Client: The target is a DUF2493 domain-containing protein from Bacillales: MPKVVVAGSRGFKDYKTLHDRLLANLKRFPKEEIEIVSGGARGADWLGEQFAKQYGLKLTVFPANWEEHGNSAGHMRNYDMAMYSDICFCFWDGKSRGTKGMIDLAVRTKMELHLYVV

The starting design is a 67-residue minibinder: MKFEVFVNGKEFDMTIDQVLLLAKAKESLGKEEVDKQISKIVEEGKSRLKLKFKKDGKEKEIEIKLK

Co-folded model of the target and the binder:
């Protein structure tokens, strides 16, 4: 069952682009087998959650534990998502350090990576 | 392992290091200028784009290729 991270910059608001790219690249799988994985942040994370809701896909959210891990929480959450998942869609503004970190993790853990510089 | 990269909706043959360098080029030249040059090569049917920019006071160059 494909587990698909949707991540990106918190300022990313272009649902049409995200929608069209996810649809084009995920139609090879039966809908009931697709799981969307989100970090729960604004922007691309939230739009990925909306995509899952629009198509009735399984959705798993990995919240960052800021109370327990402080400044490391975002990276630790992203690491957990990378280890859990198979495919990563990143919509990156070229600047976001958090999104760069997710991209680096996807490469390091050898995920199928679809990267959109926006 | 499958790796795809798209810039402005067009697929490019780029390594991750080239993506990072492109991000620096956009910071230096401005997003609009880089987007304009990408659009121009797509419209002209060219497959390669060379961008020259400054990073940390040094001249840098990146060549990227459309798939």
């Amino acid at each position: 069952m494909p587990k698909v991270v949707v991540a990106g910059s918190r300022g990313f608001k272009d649902y049409k682009t995200l929608h069209d790219r996810l649809l084009a690249n995920l139609k090879r799988f039966p809908k009931e087998e697709i799981e969307i994985v989100s970090g729960g942040a604004r922007g691309a994370d939230w739009l990925g959650e909306q995509f899952a809701k629009q198509y009735g896909l399984k959705l798993t959210v990995f919240p960052a534990n800021w109370e327990e891990h402080g400044n490391s929480a975002g990276h630790m959450r992203n690491y957990d998502m990378a280890m859990y998942s198979d495919i990563c869609f990143c919509f990156w503004d070229g600047k976001s350090r958090g999104t760069k970190g997710m991209i680096d993790l996807a490469v390091r853990t050898k995920m199928e990576l679809h990267l959109y510089v926006v | 392992m499958k790796f795809e990269v798209f810039v402005n909706g067009k697929e490019f043959d780029m390594t991750i290091d080239q993506v990072l360098l492109l991000a620096k080029a956009k910071e230096s030249l401005g997003k609009e200028e880089v987007d304009k040059q990408i659009s121009k090569i797509v419209e002209e049917g060219k497959s390669r784009l060379k961008l020259k920019f400054k990073k940390d006071g040094k001249e840098k160059e990146i060549e990227i290729k459309l798939k």

How do they meet?

Consultant: The structures and outcomes here are all computed predictions about the interface, not measurements. The binder's first strand pairs with a target strand through backbone hydrogen bonds to Leu113, Leu115 and Val117. Alongside it, the binder's first helix covers a largely hydrophobic target patch that includes Trp92, Gly94, Ile103 and Val107.

Client: In the first round, is Phe3→Met a gain-of-affinity replacement?

Consultant: Yes, predicted affinity improves. Binder position 3 lies in the pairing strand, and both side chains rest against target Leu113. Flexible methionine may fit there more easily than a rigid ring, though the contacts show no difference. This variant becomes the parent, the design that later replacements build on and are compared with until one does better.

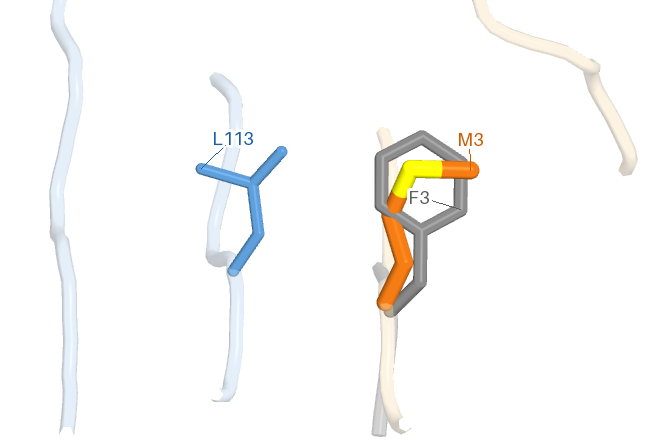
Phe3→Met beside target Leu113, with the old side chain gray, the new one orange and target residues blue. Here and below, any dashes link polar atoms that lie close in one sampled model; the discussion ignores those that don't recur across predictions.

Client: If Ile16→Pro were the only difference from the parent, would binding remain the same?

Consultant: Yes, it is predicted to stay about the same. In the binder's first helix, proline meets target Val107 as isoleucine does. Binder Lys26 gains contact with target Val117, while binder Val19 and Leu20 lose target Trp92, and binder Ala23 loses target Gly94. The parent keeps Ile16.

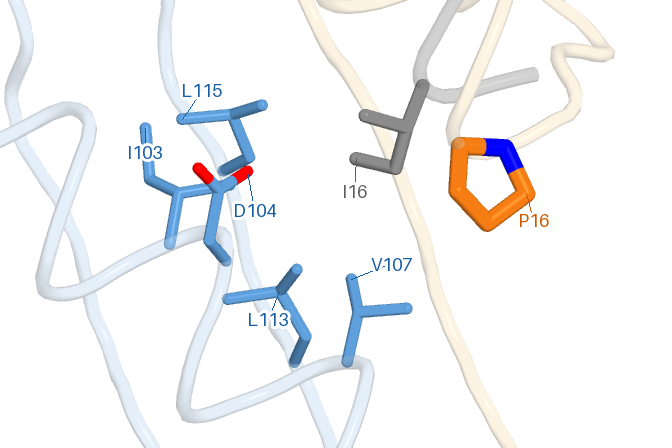
Ile16→Pro with target Ile103, Asp104, Val107, Leu113 and Leu115.

Client: Gain, loss or no change from Phe6→Met?

Consultant: A predicted loss. Phe6, in the binder's strand, lies against target Tyr116 and forms backbone hydrogen bonds with target Leu115 and Val117. Methionine keeps all of that and also reaches target Arg21, so the likely cost is the flat aromatic surface next to Tyr116. Phe6 stays.

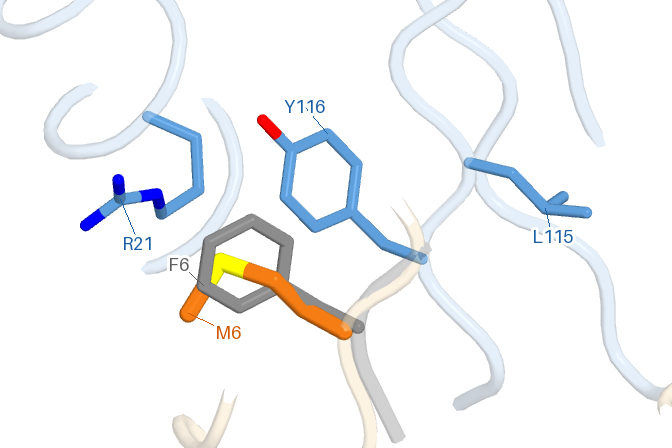
Phe6→Met with target Arg21, Leu115 and Tyr116.

Client: Would the Phe6→Leu variant bind more weakly than the parent, or more strongly?

Consultant: More weakly, by the prediction. Leucine also preserves the backbone bonds and touches target Arg21 and Tyr116. This suggests that hydrophobicity alone cannot stand in for the ring, and the parent is unchanged.

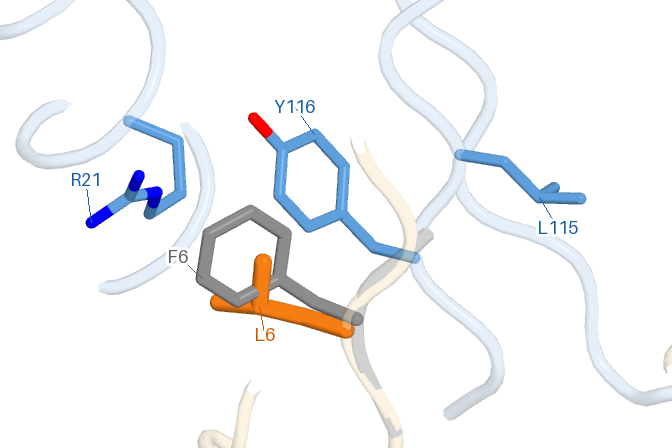
Phe6→Leu with target Arg21, Leu115 and Tyr116.

Client: What's the binding outcome of Lys2→Glu?

Consultant: A predicted reduction. Lys2, in the loop before the binder's strand, forms a salt bridge with target Glu112, though it also sits near the positive target Arg28. Glutamate keeps the backbone bond to target Leu113 but trades the bridge for a like charge beside Glu112. That repulsion probably outweighs any relief near Arg28, and Lys2 is retained.

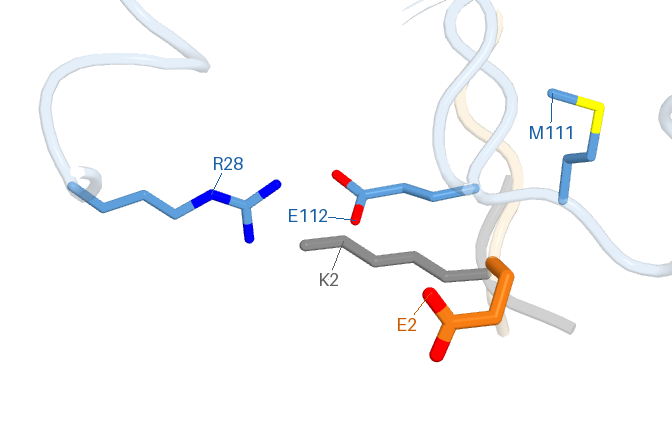
Lys2→Glu with target Arg28, Met111 and Glu112.

Client: Is Glu4→Asn a gain-of-affinity replacement?

Consultant: Yes, computed affinity improves. This binder strand residue keeps its backbone bonds to target Leu113 and Leu115, yet loses its hydrogen bond and packing with target His114. Elsewhere, binder Lys26 gains a hydrogen bond to the backbone of target Asp93, binder Lys31 meets target Val118, and binder Ile16 leaves target Val107. Removing the negative charge or making those adjustments may help, but the local contacts do not explain the gain. Asn4 joins the parent.

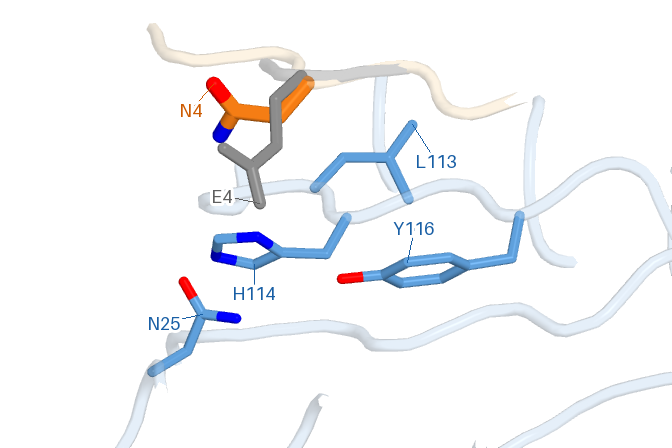
Glu4→Asn with target Asn25, Leu113, His114 and Tyr116.

Client: With Lys24→Asp as the only difference, would binding remain the same?

Consultant: No, it is expected to decrease. Neither residue at this binder helix position holds a lasting contact with the target. Still, binder Lys26 loses target Asp93 and binder Lys31 loses target Val118, while binder Phe6 picks up target Arg21. Aspartate suits helices poorly and reverses the charge, so the harm is plausibly indirect. Lys24 stays.

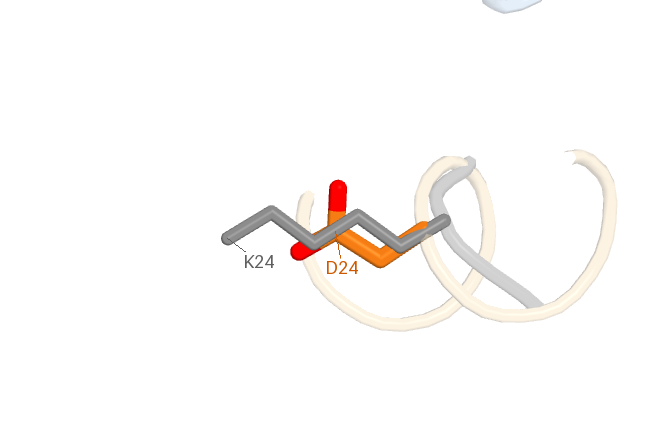
Lys24→Asp, with no target residue near enough to draw.

Client: Gain, loss or no change from Leu22→Phe?

Consultant: A predicted gain. Leu22, in the binder's first helix, has no consistent target contact, whereas phenylalanine reaches target Val117. Binder Lys26 now leans on that valine too. The larger ring seems to bridge a gap between the helix and the target's strand, and Phe22 is carried forward.

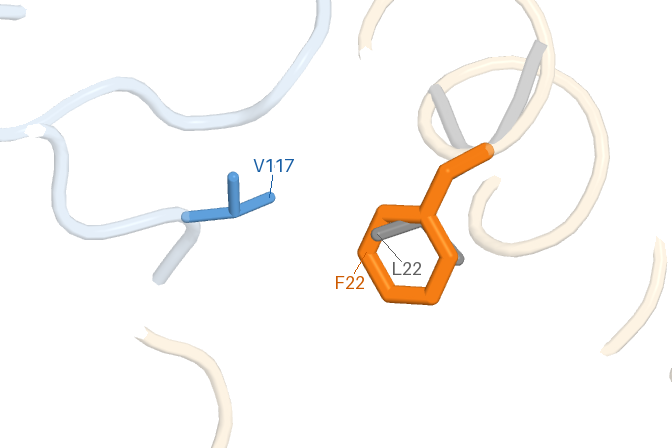
Leu22→Phe with target Val117.

Client: Would the Phe6→Ile variant bind more weakly or more strongly?

Consultant: Far more weakly, the prediction says. The parent's Phe6 has its backbone bonds and its contact with target Tyr116, but the isoleucine variant cannot be placed reliably on the target, so its contacts are unknown. Losing the ring and branching close to the backbone may both hurt. The parent keeps Phe6.

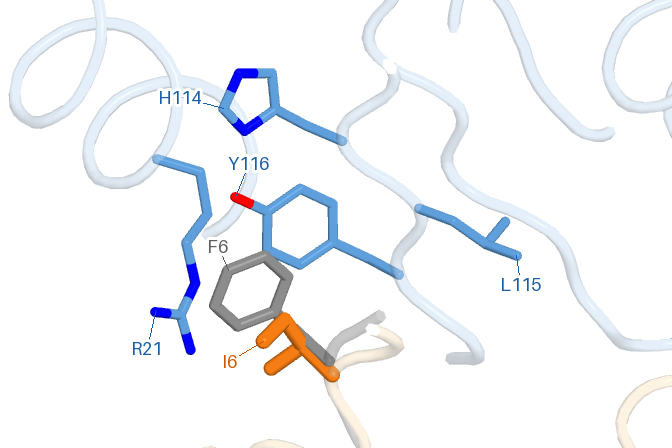
Phe6→Ile with target Arg21, His114, Leu115 and Tyr116.

Client: What's the binding outcome of Lys26→Val?

Consultant: A modelled improvement. From the binder's first helix, lysine hydrogen-bonds to the backbones of target Asp93 and Val118 and touches target Val117. Valine instead settles against target Trp92 and Gly94, and the binder shifts its position.

In the strand, binder Asn4 gains a hydrogen bond to target His114 and binder Val5 meets target Leu115, while nearby Lys2 approaches target Arg28. In the helix, binder Val19 leaves target Trp92 and Leu115, and binder Leu20 leaves target Lys100. A compact nonpolar group probably suits the tryptophan surface, though the whole rearrangement may contribute. Val26 enters the parent.

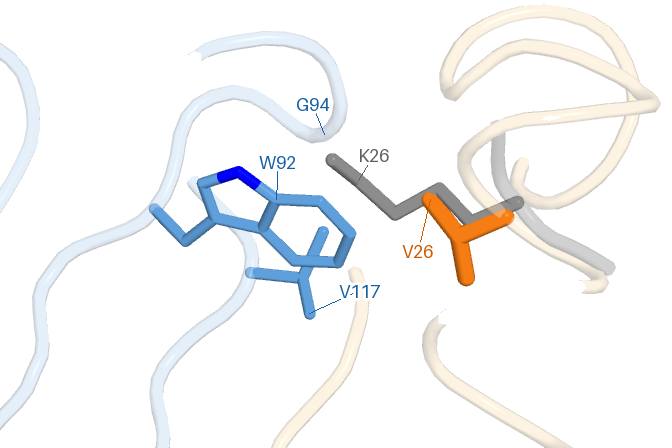
Lys26→Val with target Trp92, Gly94 and Val117, the old binder laid onto the new pose.

Client: Does Asn4→Ile bring a gain in affinity?

Consultant: No, predicted affinity is essentially unchanged. In this parent, asparagine hydrogen-bonds to target Asn25 and His114. Isoleucine gives up those bonds but keeps the backbone pairing and the packing against His114. The side-chain bonds therefore look replaceable, which fits the idea that shedding glutamate's charge is what helps here. Asn4 remains.

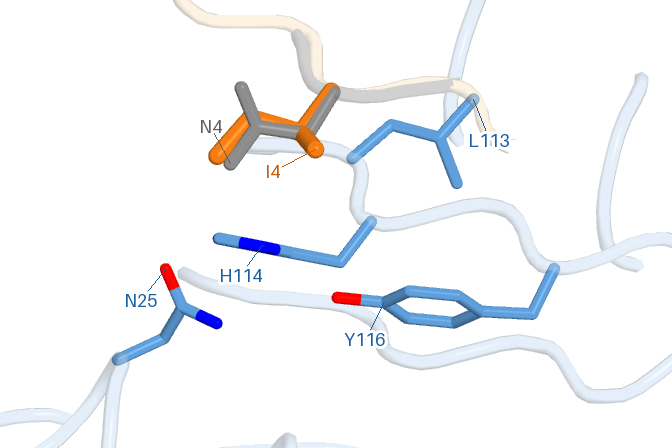
Asn4→Ile with target Asn25, Leu113, His114 and Tyr116.

Client: If Phe6→Tyr were the only difference, would binding remain the same?

Consultant: Yes, about the same in the prediction. Like phenylalanine in this parent, tyrosine lies against target Arg21 and Tyr116 and keeps the backbone bonds. Set beside methionine, leucine and isoleucine, it points to the aromatic ring as the useful feature, with the hydroxyl adding little. Phe6 stays.

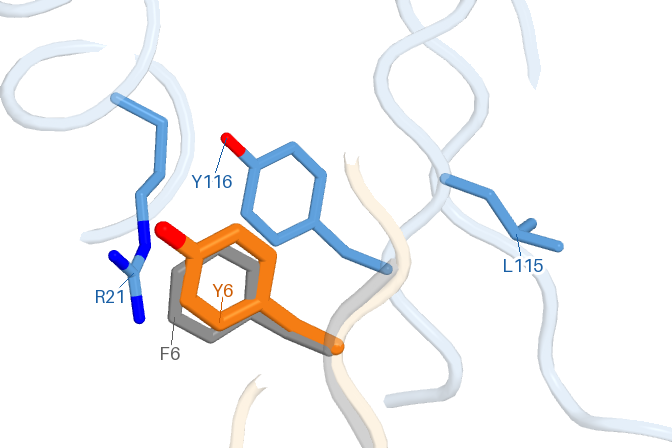
Phe6→Tyr with target Arg21, Leu115 and Tyr116.

Client: Gain, loss or no change from Asn8→Val?

Consultant: A computed loss. Asn8, in the loop after the binder's strand, only grazes target Val117, and valine makes no lasting contact. So small a difference explains little. Asparagine can adopt turn shapes that valine resists, so the loop itself may suffer. The parent retains Asn8.

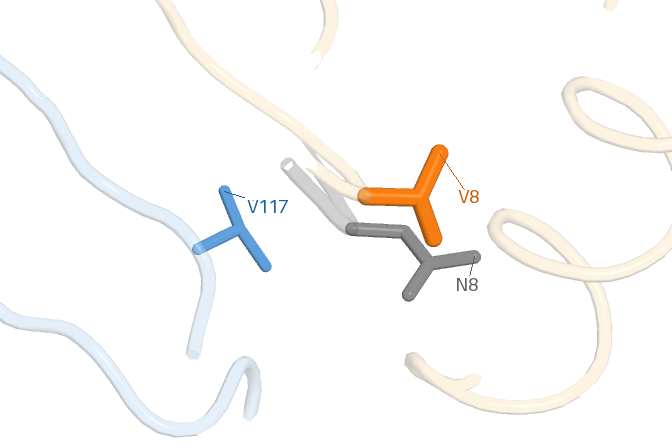
Asn8→Val with target Val117.

Client: On the current parent, would Ile16→Pro bind more weakly or more strongly?

Consultant: More strongly, according to the model. Both residues merely brush target Val107, so the contacts offer no explanation. Proline is often tolerated near the start of a helix and may steady the binder there. Since the same replacement is neutral in the second round, its value appears to depend on the intervening changes, perhaps the shifted pose. Pro16 is adopted.

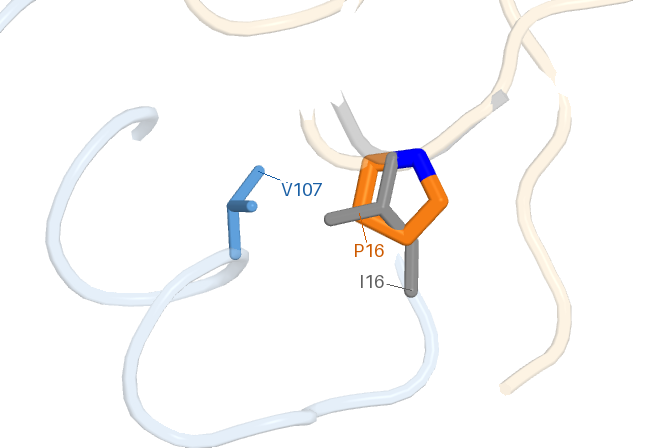
Ile16→Pro with target Val107.

Client: What's the binding outcome of Lys2→Leu?

Consultant: No meaningful shift is predicted. Leucine keeps the packing against target Glu112 and the backbone bond to target Leu113, and removes the like charge near target Arg28. Lysine has no salt bridge to lose in this parent. A positive charge thus seems optional here, although a negative one fares badly. Lys2 stays.

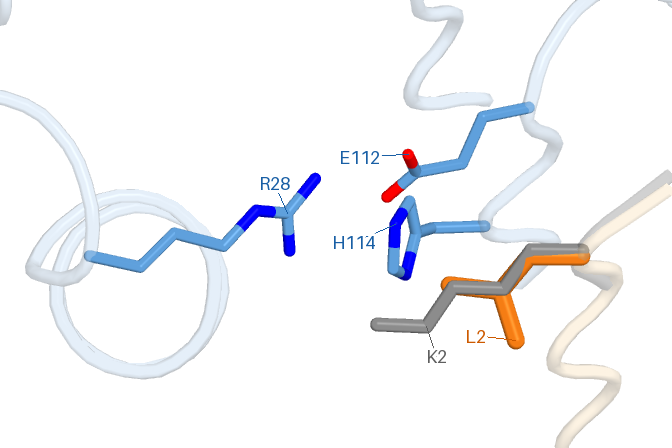
Lys2→Leu with target Arg28, Glu112 and His114.

Client: Is Val5→Trp a gain-of-affinity replacement?

Consultant: No, it sharply reduces predicted affinity. Val5, in the binder's strand, rests on target Leu115, while tryptophan touches both that leucine and target Val117. The added contact does not account for the drop, but so bulky a ring may crowd the paired strands or the binder's own core. Val5 is kept.

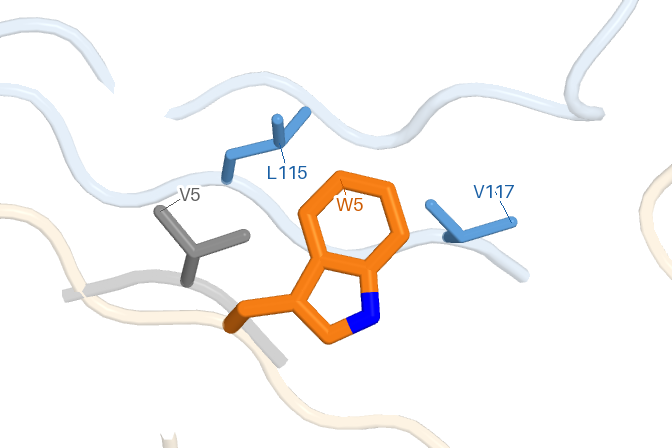
Val5→Trp with target Leu115 and Val117.

Client: Which design comes out best overall?

Consultant: The one carrying Phe3→Met, Glu4→Asn, Ile16→Pro, Leu22→Phe and Lys26→Val. It is predicted to bind far better than the start, and its interface is modelled with confidence. Its sequence is: MKMNVFVNGKEFDMTPDQVLLFAKAVESLGKEEVDKQISKIVEEGKSRLKLKFKKDGKEKEIEIKLK

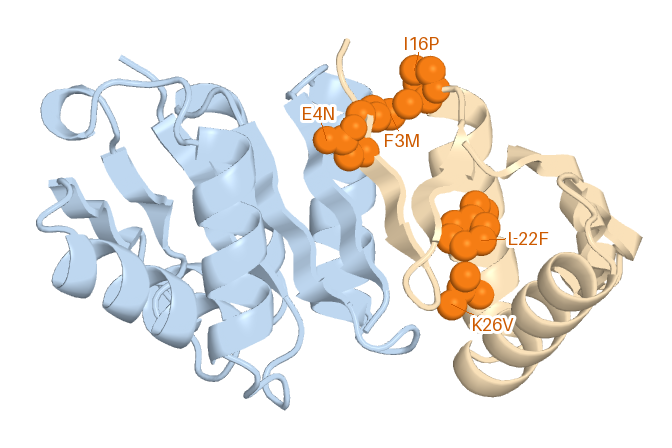
The whole final complex, with the target pale blue, the binder pale orange and side chains that differ from the start as orange spheres.

Client: So what does this target want from a binder?

Consultant: The predictions favor a strand whose backbone, at binder positions 2, 4 and 6, pairs with target Leu113, Leu115 and Val117. The clearest side-chain preference is an aromatic ring at position 6, against target Arg21 and Tyr116. They also favor methionine over phenylalanine at 3, an uncharged residue at 4 beside target His114, and compact valine at 5. Position 2 accepts lysine or leucine.

On the binder's helix, they favor a small nonpolar residue at 26 against target Trp92 and Gly94. In the best design, binder Val19 and Leu20 cover target Val107, and binder Ala23 and Glu27 meet target Lys100. Phenylalanine at 22 helps when introduced, although its contact with target Val117 does not persist in that design, and proline at 16 helps only in the later parent.

The things to avoid in the binder are a negative charge at 2, a non-aromatic residue at 6, especially isoleucine, and tryptophan's bulk at 5. Valine at 8 and aspartate at 24 also lower predicted binding despite having little or no contact with the target, so residues that may support the binder's own shape deserve care as well.